Interviewer: The binder covers a largely nonpolar surface on the universal stress protein A-like protein from Hydra vulgaris, made up of an edge strand and nearby helices and loops.

The target sequence is: MSSGSRTILLAVDDSETSLNAFNWYVKNFHRNDDTLLLVHVHRMPELPTMGLMIGVVPMTQTYEAIIRTSIETSNQLLASYEQRCNDCQVASKTILADNHDSPGHVICNLAKSNNADIIITGQRGLGALSRVFLGSTSDYILHHAHIPIIVVPPKINDH

The starting miniprotein is: PDVEFDMVGRRLRVDDEVYVQHRAYIYPEDGDLIVHLFDEDDNLRFRLRIDKDGRVLEFRRLG

Predicted starting complex, target first:
Amino acid sequence: MSSGSRTILLAVDDSETSLNAFNWYVKNFHRNDDTLLLVHVHRMPELPTMGLMIGVVPMTQTYEAIIRTSIETSNQLLASYEQRCNDCQVASKTILADNHDSPGHVICNLAKSNNADIIITGQRGLGALSRVFLGSTSDYILHHAHIPIIVVPPKINDH
Amino acid sequence: PDVEFDMVGRRLRVDDEVYVQHRAYIYPEDGDLIVHLFDEDDNLRFRLRIDKDGRVLEFRRLG
């Protein structure tokens, strides 16, 4: 078989499901000429409601610290995956994206702009093949990216 | 049938016929990949089992 270069987009977060999908890719699907795009969609923390603002220490400084910590955590997450790729000699790139649109929309746009051939994501829980089986982000991607999506189920600890 | 699936090229060949696949939903099972292929109208048309080397082990035409 001739090997073809592939660009693989792996959506990651801080869950064990995400790590399981990564480990599955490295062990079972990876090819030497792949480029792995590690994408995390950063979710901006919600601003306090008006009820939290009255009579309280200025929230802008607190919210700025929360946002900064959230961004730092996201960068550390991506750095940890990049280190795992280096340890396994998997060629990778990281992308931290903001979710000013829905996460599914952001992932589809990144897949298109980076010419991704395949999208891989983790799945929480096992279920039937249906829209109920997919999370809302995976369902959006399935219907809009027109790129194959591999949904890796979580491992079951009690074989 | 003689079946080849090109995931990156989004093409399925069944004997002498070639199908362009618009969407593919895929999950691993027992070391293989289970592939569900849909046509442009969202109808599920094919189910495949492929091994880690891309060889088609099982093929079923649906709908």
């Amino acid at each position: 078989m001739s090997s073809g270069s592939r660009t693989i987009l792996l959506a990651v977060d801080d869950s064990e499901t995400s790590l399981n999908a990564f480990n599955w890719y490295v062990k079972n699907f990876h090819r030497n000429d792949d480029t792995l795009l590690l994408v995390h969609v950063h979710r901006m923390p919600e601003l306090p409601t008006m009820g939290l603002m009255i009579g309280v220490v200025p929230m802008t400084q607190t919210y700025e610290a929360i946002i900064r910590t959230s961004i730092e955590t996201s960068n550390q997450l991506l750095a940890s995956y990049e280190q795992r790729c280096n340890d396994c000699q998997v060629a990778s790139k990281t992308i931290l994206a903001d979710n000013h649109d829905s996460p599914g929309h952001v992932i589809c746009n990144l897949a298109k702009s980076n010419n991704a051939d395949i999208i891989i994501t983790g799945q929480r829980g096992l279920g039937a093949l249906s829209r109920v089986f997919l999370g809302s982000t995976s369902d959006y991607i399935l219907h809009h990216a027109h790129i194959p999506i591999i949904v890796v189920p979580p491992k079951i600890n009690d074989h | 049938p003689d079946v080849e699936f090109d995931m990156v090229g989004r093409r399925l060949r069944v004997d002498d016929e070639v199908y362009v696949q618009h969407r593919a939903y895929i999950y691993p099972e027992d070391g293989d990949l289970i592939v569900h292929l849909f046509d442009e109208d969202d109808n599920l048309r094919f189910r495949l089992r492929i091994d880690k080397d891309g060889r088609v082990l099982e093929f079923r035409r649906l709908g």

How do they fit together?

Designer: The structures are computed, and every verdict on binding is a prediction from a modelled interface, not a measurement. The binder's fourth strand lies alongside the target's edge strand, with Ala24 and Ile26 making backbone hydrogen bonds to target Ile149 and Val151. Surrounding side chains cover the surface on either side.

Interviewer: With that design as the current lead, what does R10F+K52E do?

Designer: It ranks far worse, with no reliable pose. In the lead, binder Arg10 hydrogen-bonds to the backbone of target His146 and rests on Pro148, while the loop residue Lys52 only grazes target Asn28. Phenylalanine cannot supply that bond, but the charge reversal at 52 may also contribute.

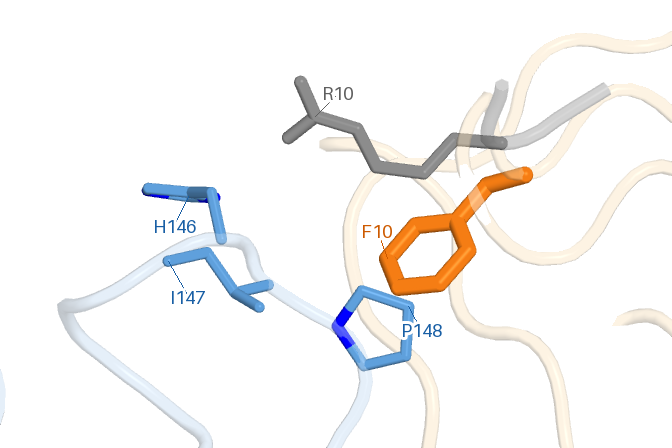
R10F overlaid on the lead's pose near target His146, Ile147 and Pro148, with the old side chain gray, the new one orange and target residues blue. Dashes in these pictures mark polar contacts in a single prediction; the discussion ignores those that don't recur across predictions.

Interviewer: How about A24S?

Designer: That is predicted to be very damaging. Binder Ala24 sits against target Pro148 and pairs its backbone with Ile149. Serine has the same backbone, yet the complex becomes uncertain, perhaps because its hydroxyl would be buried without a partner.

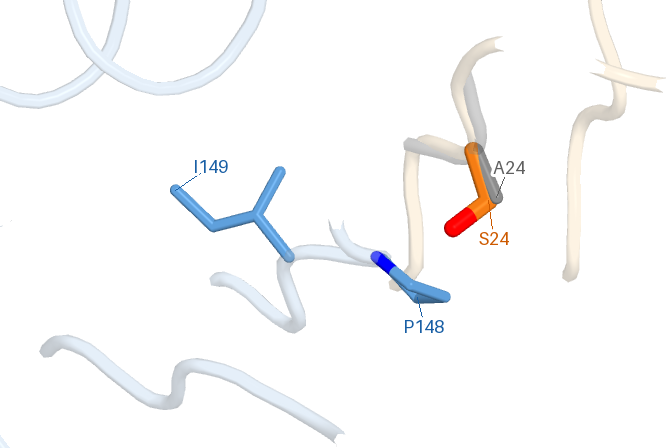
A24S overlaid on the lead's pose beside target Pro148 and Ile149.

Interviewer: And R10Y+D42E?

Designer: It ranks much worse, and the binder has no clear placement. Tyrosine's rigid ring may be unable to reproduce arginine's bond to target His146. Binder Asp42, in a loop, only brushes target His143, but its lengthening to glutamate cannot be excluded as a cause.

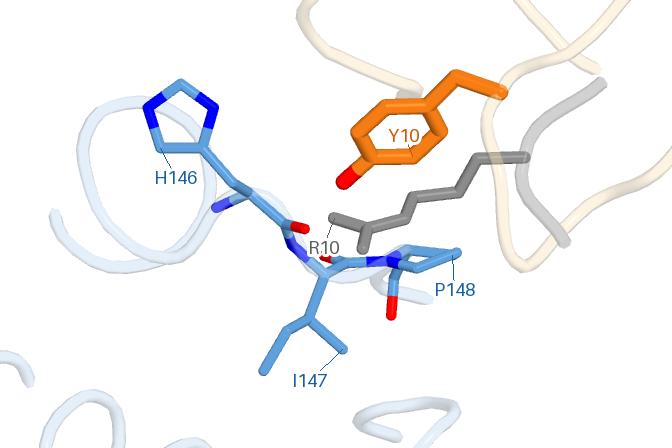
R10Y with target His146, Ile147 and Pro148.

Interviewer: What happens with V8Q+P28A?

Designer: The pair is predicted to be severely damaging. Binder Val8 touches target Asp117 from a loop, and Pro28 nestles among target Trp24, Val152 and Pro153. Alanine offers less surface and rigidity than proline, while glutamine makes the loop more polar. Either could explain why no dependable pose emerges.

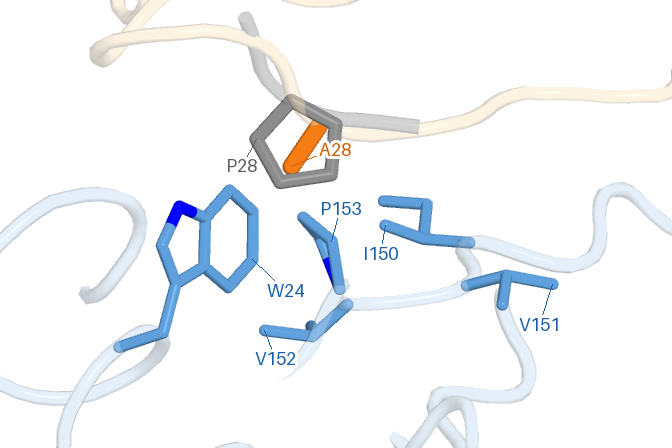
P28A with target Trp24, Val152 and Pro153.

Interviewer: Where does R10K+A24K land?

Designer: It ranks far worse, again without a convincing complex. Lysine keeps the charge at binder position 10 but lacks arginine's flat, branched tip. At 24 it puts a long, charged chain where a methyl group meets target Pro148. Crowding is plausible, though the effects cannot be separated.

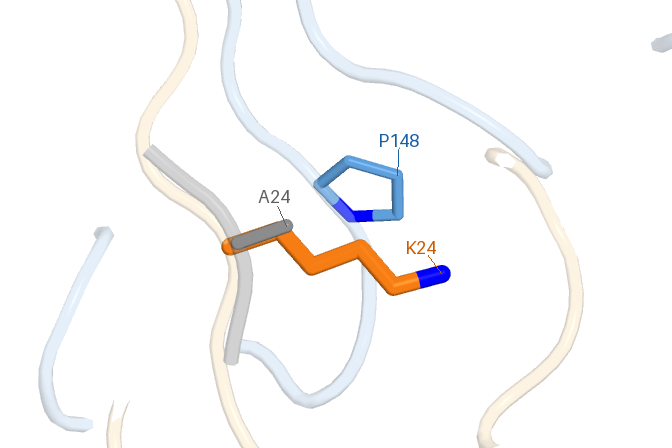
A24K beside target Pro148.

Interviewer: What about M7D+P28I?

Designer: This design also ranks much worse and finds no settled position. Binder Met7 reaches from its loop to target Phe29, Ile118 and Pro148, a greasy patch that should suit aspartate poorly. Isoleucine at 28 stays nonpolar but may fit differently against target Trp24. Neither can take the blame alone.

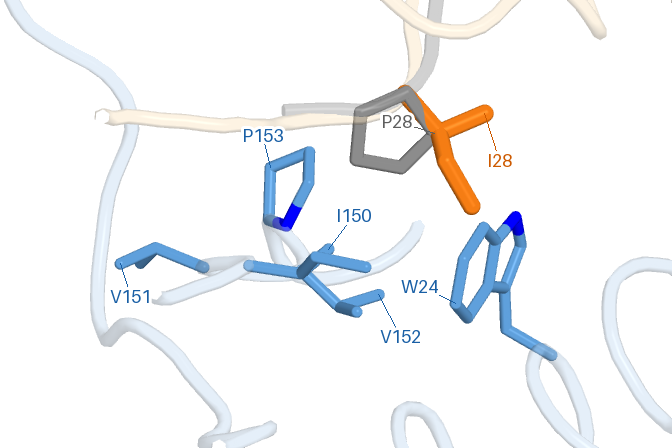
P28I overlaid on the lead's pose near target Trp24, Val152 and Pro153.

Interviewer: How does Y27K fare?

Designer: It is predicted to be tolerated, ranking about level, so the lead stands. Tyrosine and lysine both make only glancing contact with target Val151, which suggests this strand position contributes little. Nearby, binder Pro28 picks up target Ile150, while binder Tyr25 loses target Leu134.

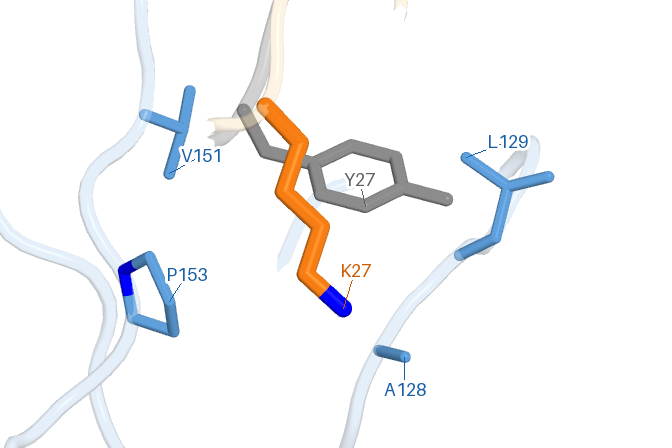
Y27K with target Leu129, Val151 and Pro153.

Interviewer: And Y25L?

Designer: It ranks far better and becomes the current lead. Binder Tyr25, on the pairing strand, lies against target Leu134 and Val151. Leucine keeps Val151 and meets Leu142, on a helix, in place of Leu134. I infer that a compact aliphatic side chain fits this hydrophobic group better than a bulky ring with a hydroxyl.

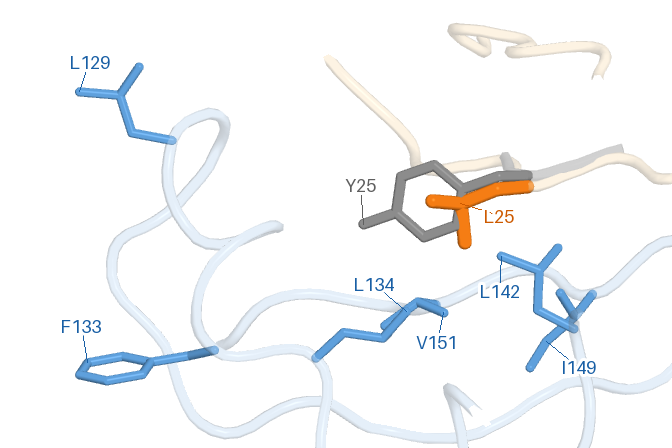
Y25L among target Leu134, Leu142, Ile149 and Val151.

Interviewer: Building on Leu25, what does R10W+L25S give?

Designer: A design that ranks far worse, with no trustworthy pose. Serine is too small and polar to replace leucine's packing on target Leu142 and Val151. Tryptophan, meanwhile, replaces the arginine that bonds to target His146 and, in this lead, touches Ile147 and Pro148. Both losses could matter.

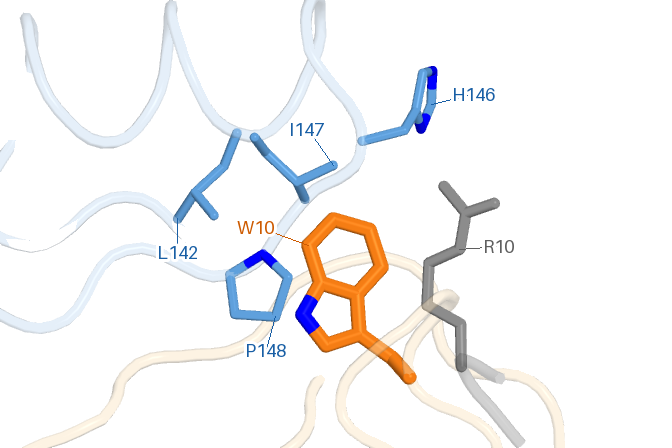
R10W with target His146, Ile147 and Pro148.

Interviewer: What is the prediction for L33K?

Designer: It is predicted to be highly damaging. Binder Leu33, on the fifth strand, leans on the target's aromatic pair, Trp24 and Phe29. Lysine would bring a charge into that nonpolar contact, and the cost of shielding it from water may be why the pose becomes doubtful.

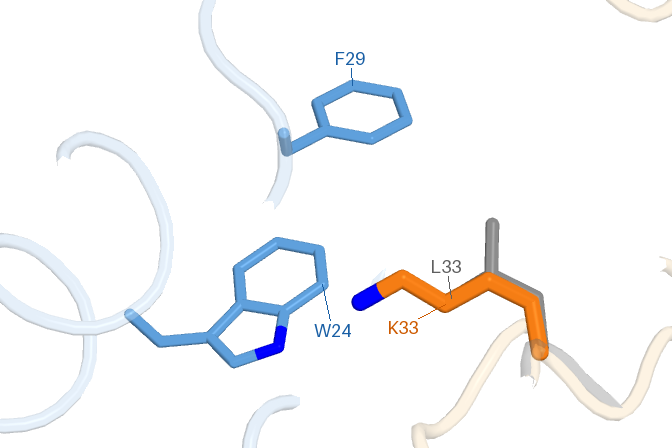
L33K overlaid on the lead's pose beside target Trp24 and Phe29.

Interviewer: How does M7Y compare?

Designer: It ranks much worse, although the binder still docks. Tyrosine keeps methionine's contacts with target Phe29 and Ile118 but loses Pro148. A flexible chain can probably follow this patch in a way that a stiff ring cannot.

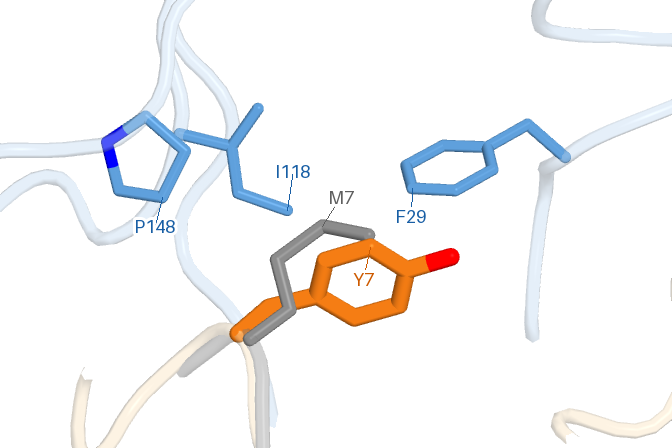
M7Y with target Phe29, Ile118 and Pro148.

Interviewer: What about R10F by itself?

Designer: That ranks worse. Phenylalanine still lies against target Ile147 and Pro148, but the hydrogen bond to the His146 backbone is gone, which suggests packing alone does not replace arginine. The drop is milder than with R10F+K52E, though the leads differ at 25, so K52E need not account for the gap.

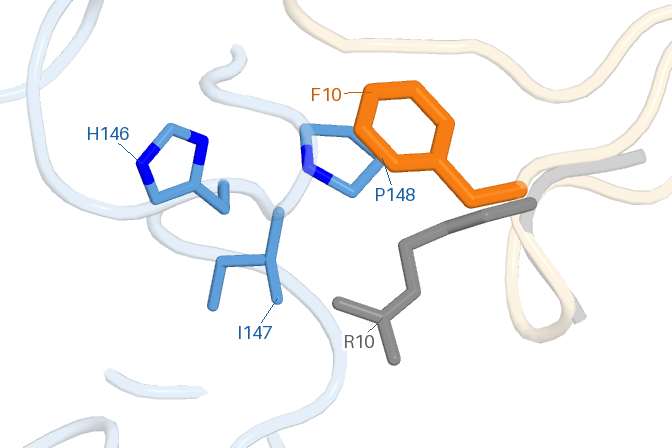
R10F with target His146, Ile147 and Pro148.

Interviewer: And I26M?

Designer: It is predicted to be damaging. Methionine keeps both backbone bonds and the packing on target Ile150, and adds Pro148; binder Leu33 also gains target Ile150. The contacts therefore don't explain the decline. Isoleucine's branched shape generally favors strands, so it may hold this segment better.

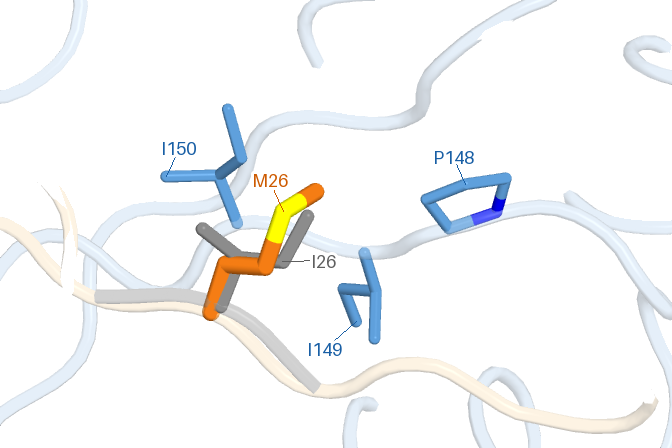
I26M with target Pro148, Ile149 and Ile150.

Interviewer: What comes of R10Y+L33A?

Designer: The combination ranks far worse, leaving the binding mode unresolved. Alanine would withdraw most of the binder side chain covering target Trp24 and Phe29, while tyrosine puts the His146 bond at risk. With two separate sites disturbed, the share of each is unknown.

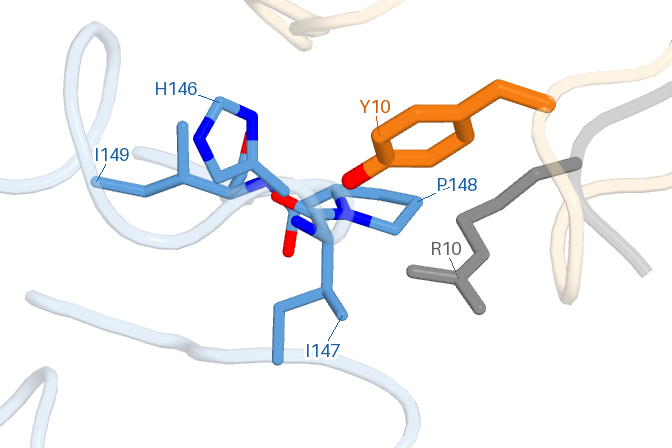
R10Y overlaid on the lead's pose near target His146, Ile147 and Pro148.

Interviewer: How about L25Y+I26A?

Designer: It is predicted to be very damaging, and no firm pose remains. Returning to tyrosine undoes the earlier gain, but the starting design docks with Tyr25. That points to an added cost from Ala26, which has little side chain to lay on target Ile150 and favors strands less.

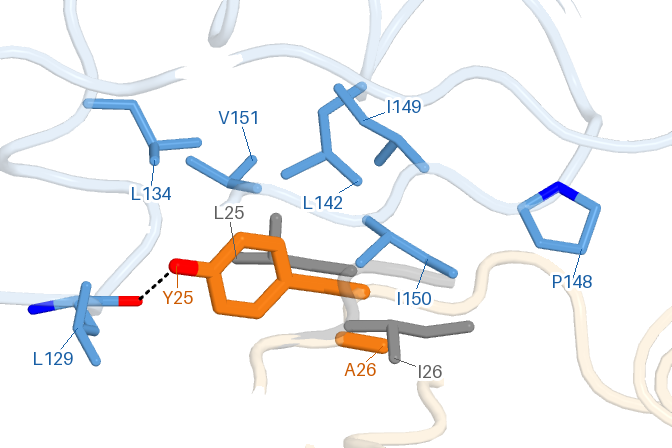
L25Y+I26A with target Leu134, Leu142, Ile150 and Val151.

Interviewer: What does L25R do?

Designer: It ranks much worse, with no credible placement. Arginine would push a long, charged group into the space leucine occupies against target Leu142 and Val151. Since both leucine and tyrosine dock, the site appears to need a mostly hydrophobic occupant.

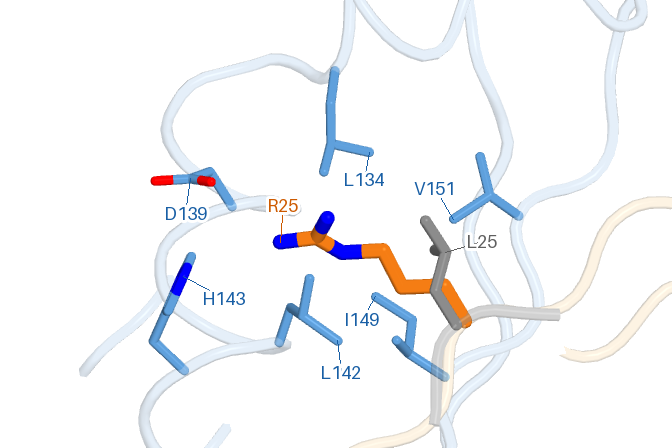
L25R overlaid on the lead's pose near target Leu134, Leu142 and Val151.

Interviewer: And F38Y+I50L?

Designer: This design is predicted to be advantageous and becomes the current lead, retaining Leu25. Binder Phe38, on the fifth strand, touches target Leu142, whereas Tyr38 has no lasting target contact. Position 50, on the sixth strand, has none before or after. These contacts don't account for the gain. The binder's own packing may shift, but neither change can be credited separately.

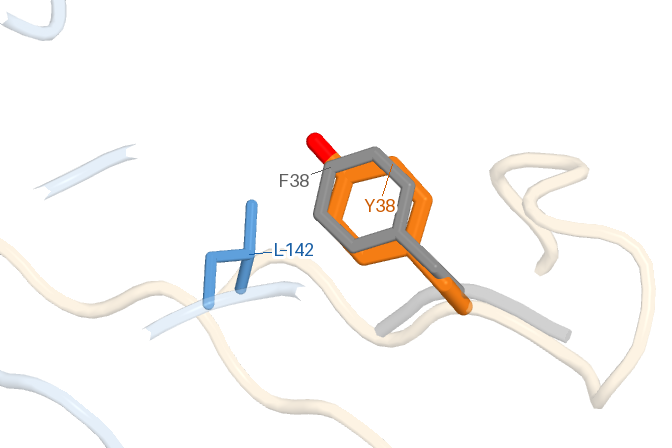
F38Y near target Leu142.

Interviewer: From there, what about L25D+I26G?

Designer: It ranks far worse and yields no reliable complex. In the current lead, binder Leu25 meets target Leu134, Leu142 and Val151, an unfavorable setting for aspartate's charge. Glycine would remove the packing on target Ile150 and loosen the paired backbone. Both probably hurt, in unknown proportions.

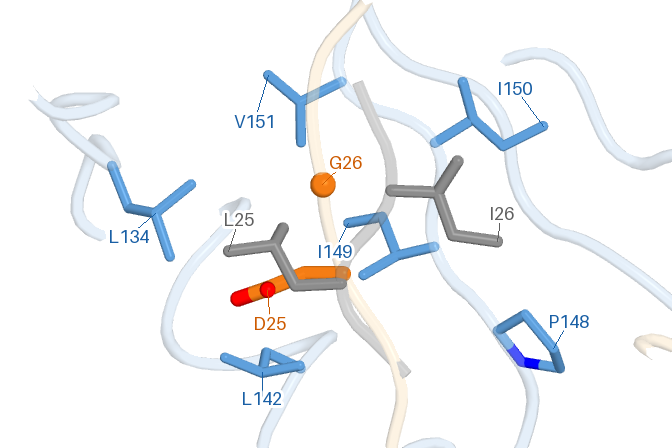
L25D+I26G overlaid on the lead's pose near target Leu134, Leu142, Ile150 and Val151.

Interviewer: Which design is best overall?

Designer: The one carrying Y25L+F38Y+I50L, which ranks far better than the start and has a confidently predicted interface.

Its sequence is: PDVEFDMVGRRLRVDDEVYVQHRALIYPEDGDLIVHLYDEDDNLRFRLRLDKDGRVLEFRRLG

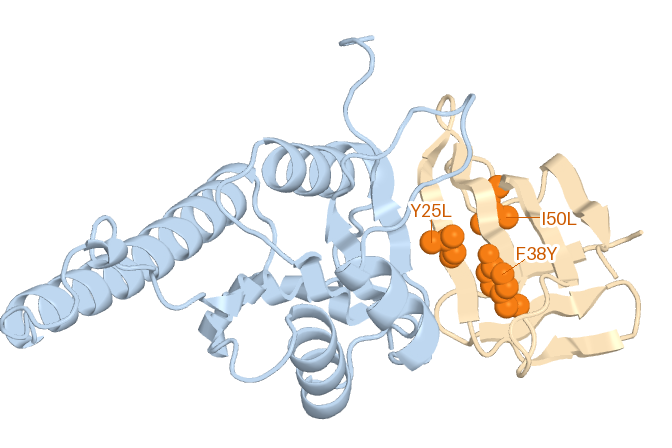
The final complex, with the target pale blue, the binder pale orange and side chains that differ from the start as orange spheres.

Interviewer: So what does this target want from a binder?

Designer: The predictions favor a strand paired with target Ile149 and Val151, flanked by closely fitting nonpolar side chains. On that binder strand, they favor small alanine at 24, leucine at 25 against target Leu134, Leu142 and Val151, and branched isoleucine at 26 over target Ile150. Position 27 accepts lysine. Pro28 seems worth keeping against target Trp24, although it only changes in pairs.

Around the strand, they favor flexible methionine at 7 and leucine at 33 for the patch around target Phe29, and arginine at 10 for the backbone of target His146. Binder Arg23 also touches target Leu142 and His143, but its importance is untested. Tyr38 and Leu50 are favored together, for unclear reasons.

They argue against serine at 24, charge at 25 or 33, aromatic replacements at 7 or 10, and probably a smaller side chain at 26. Extra contacts alone, as Met26 shows, need not improve predicted binding.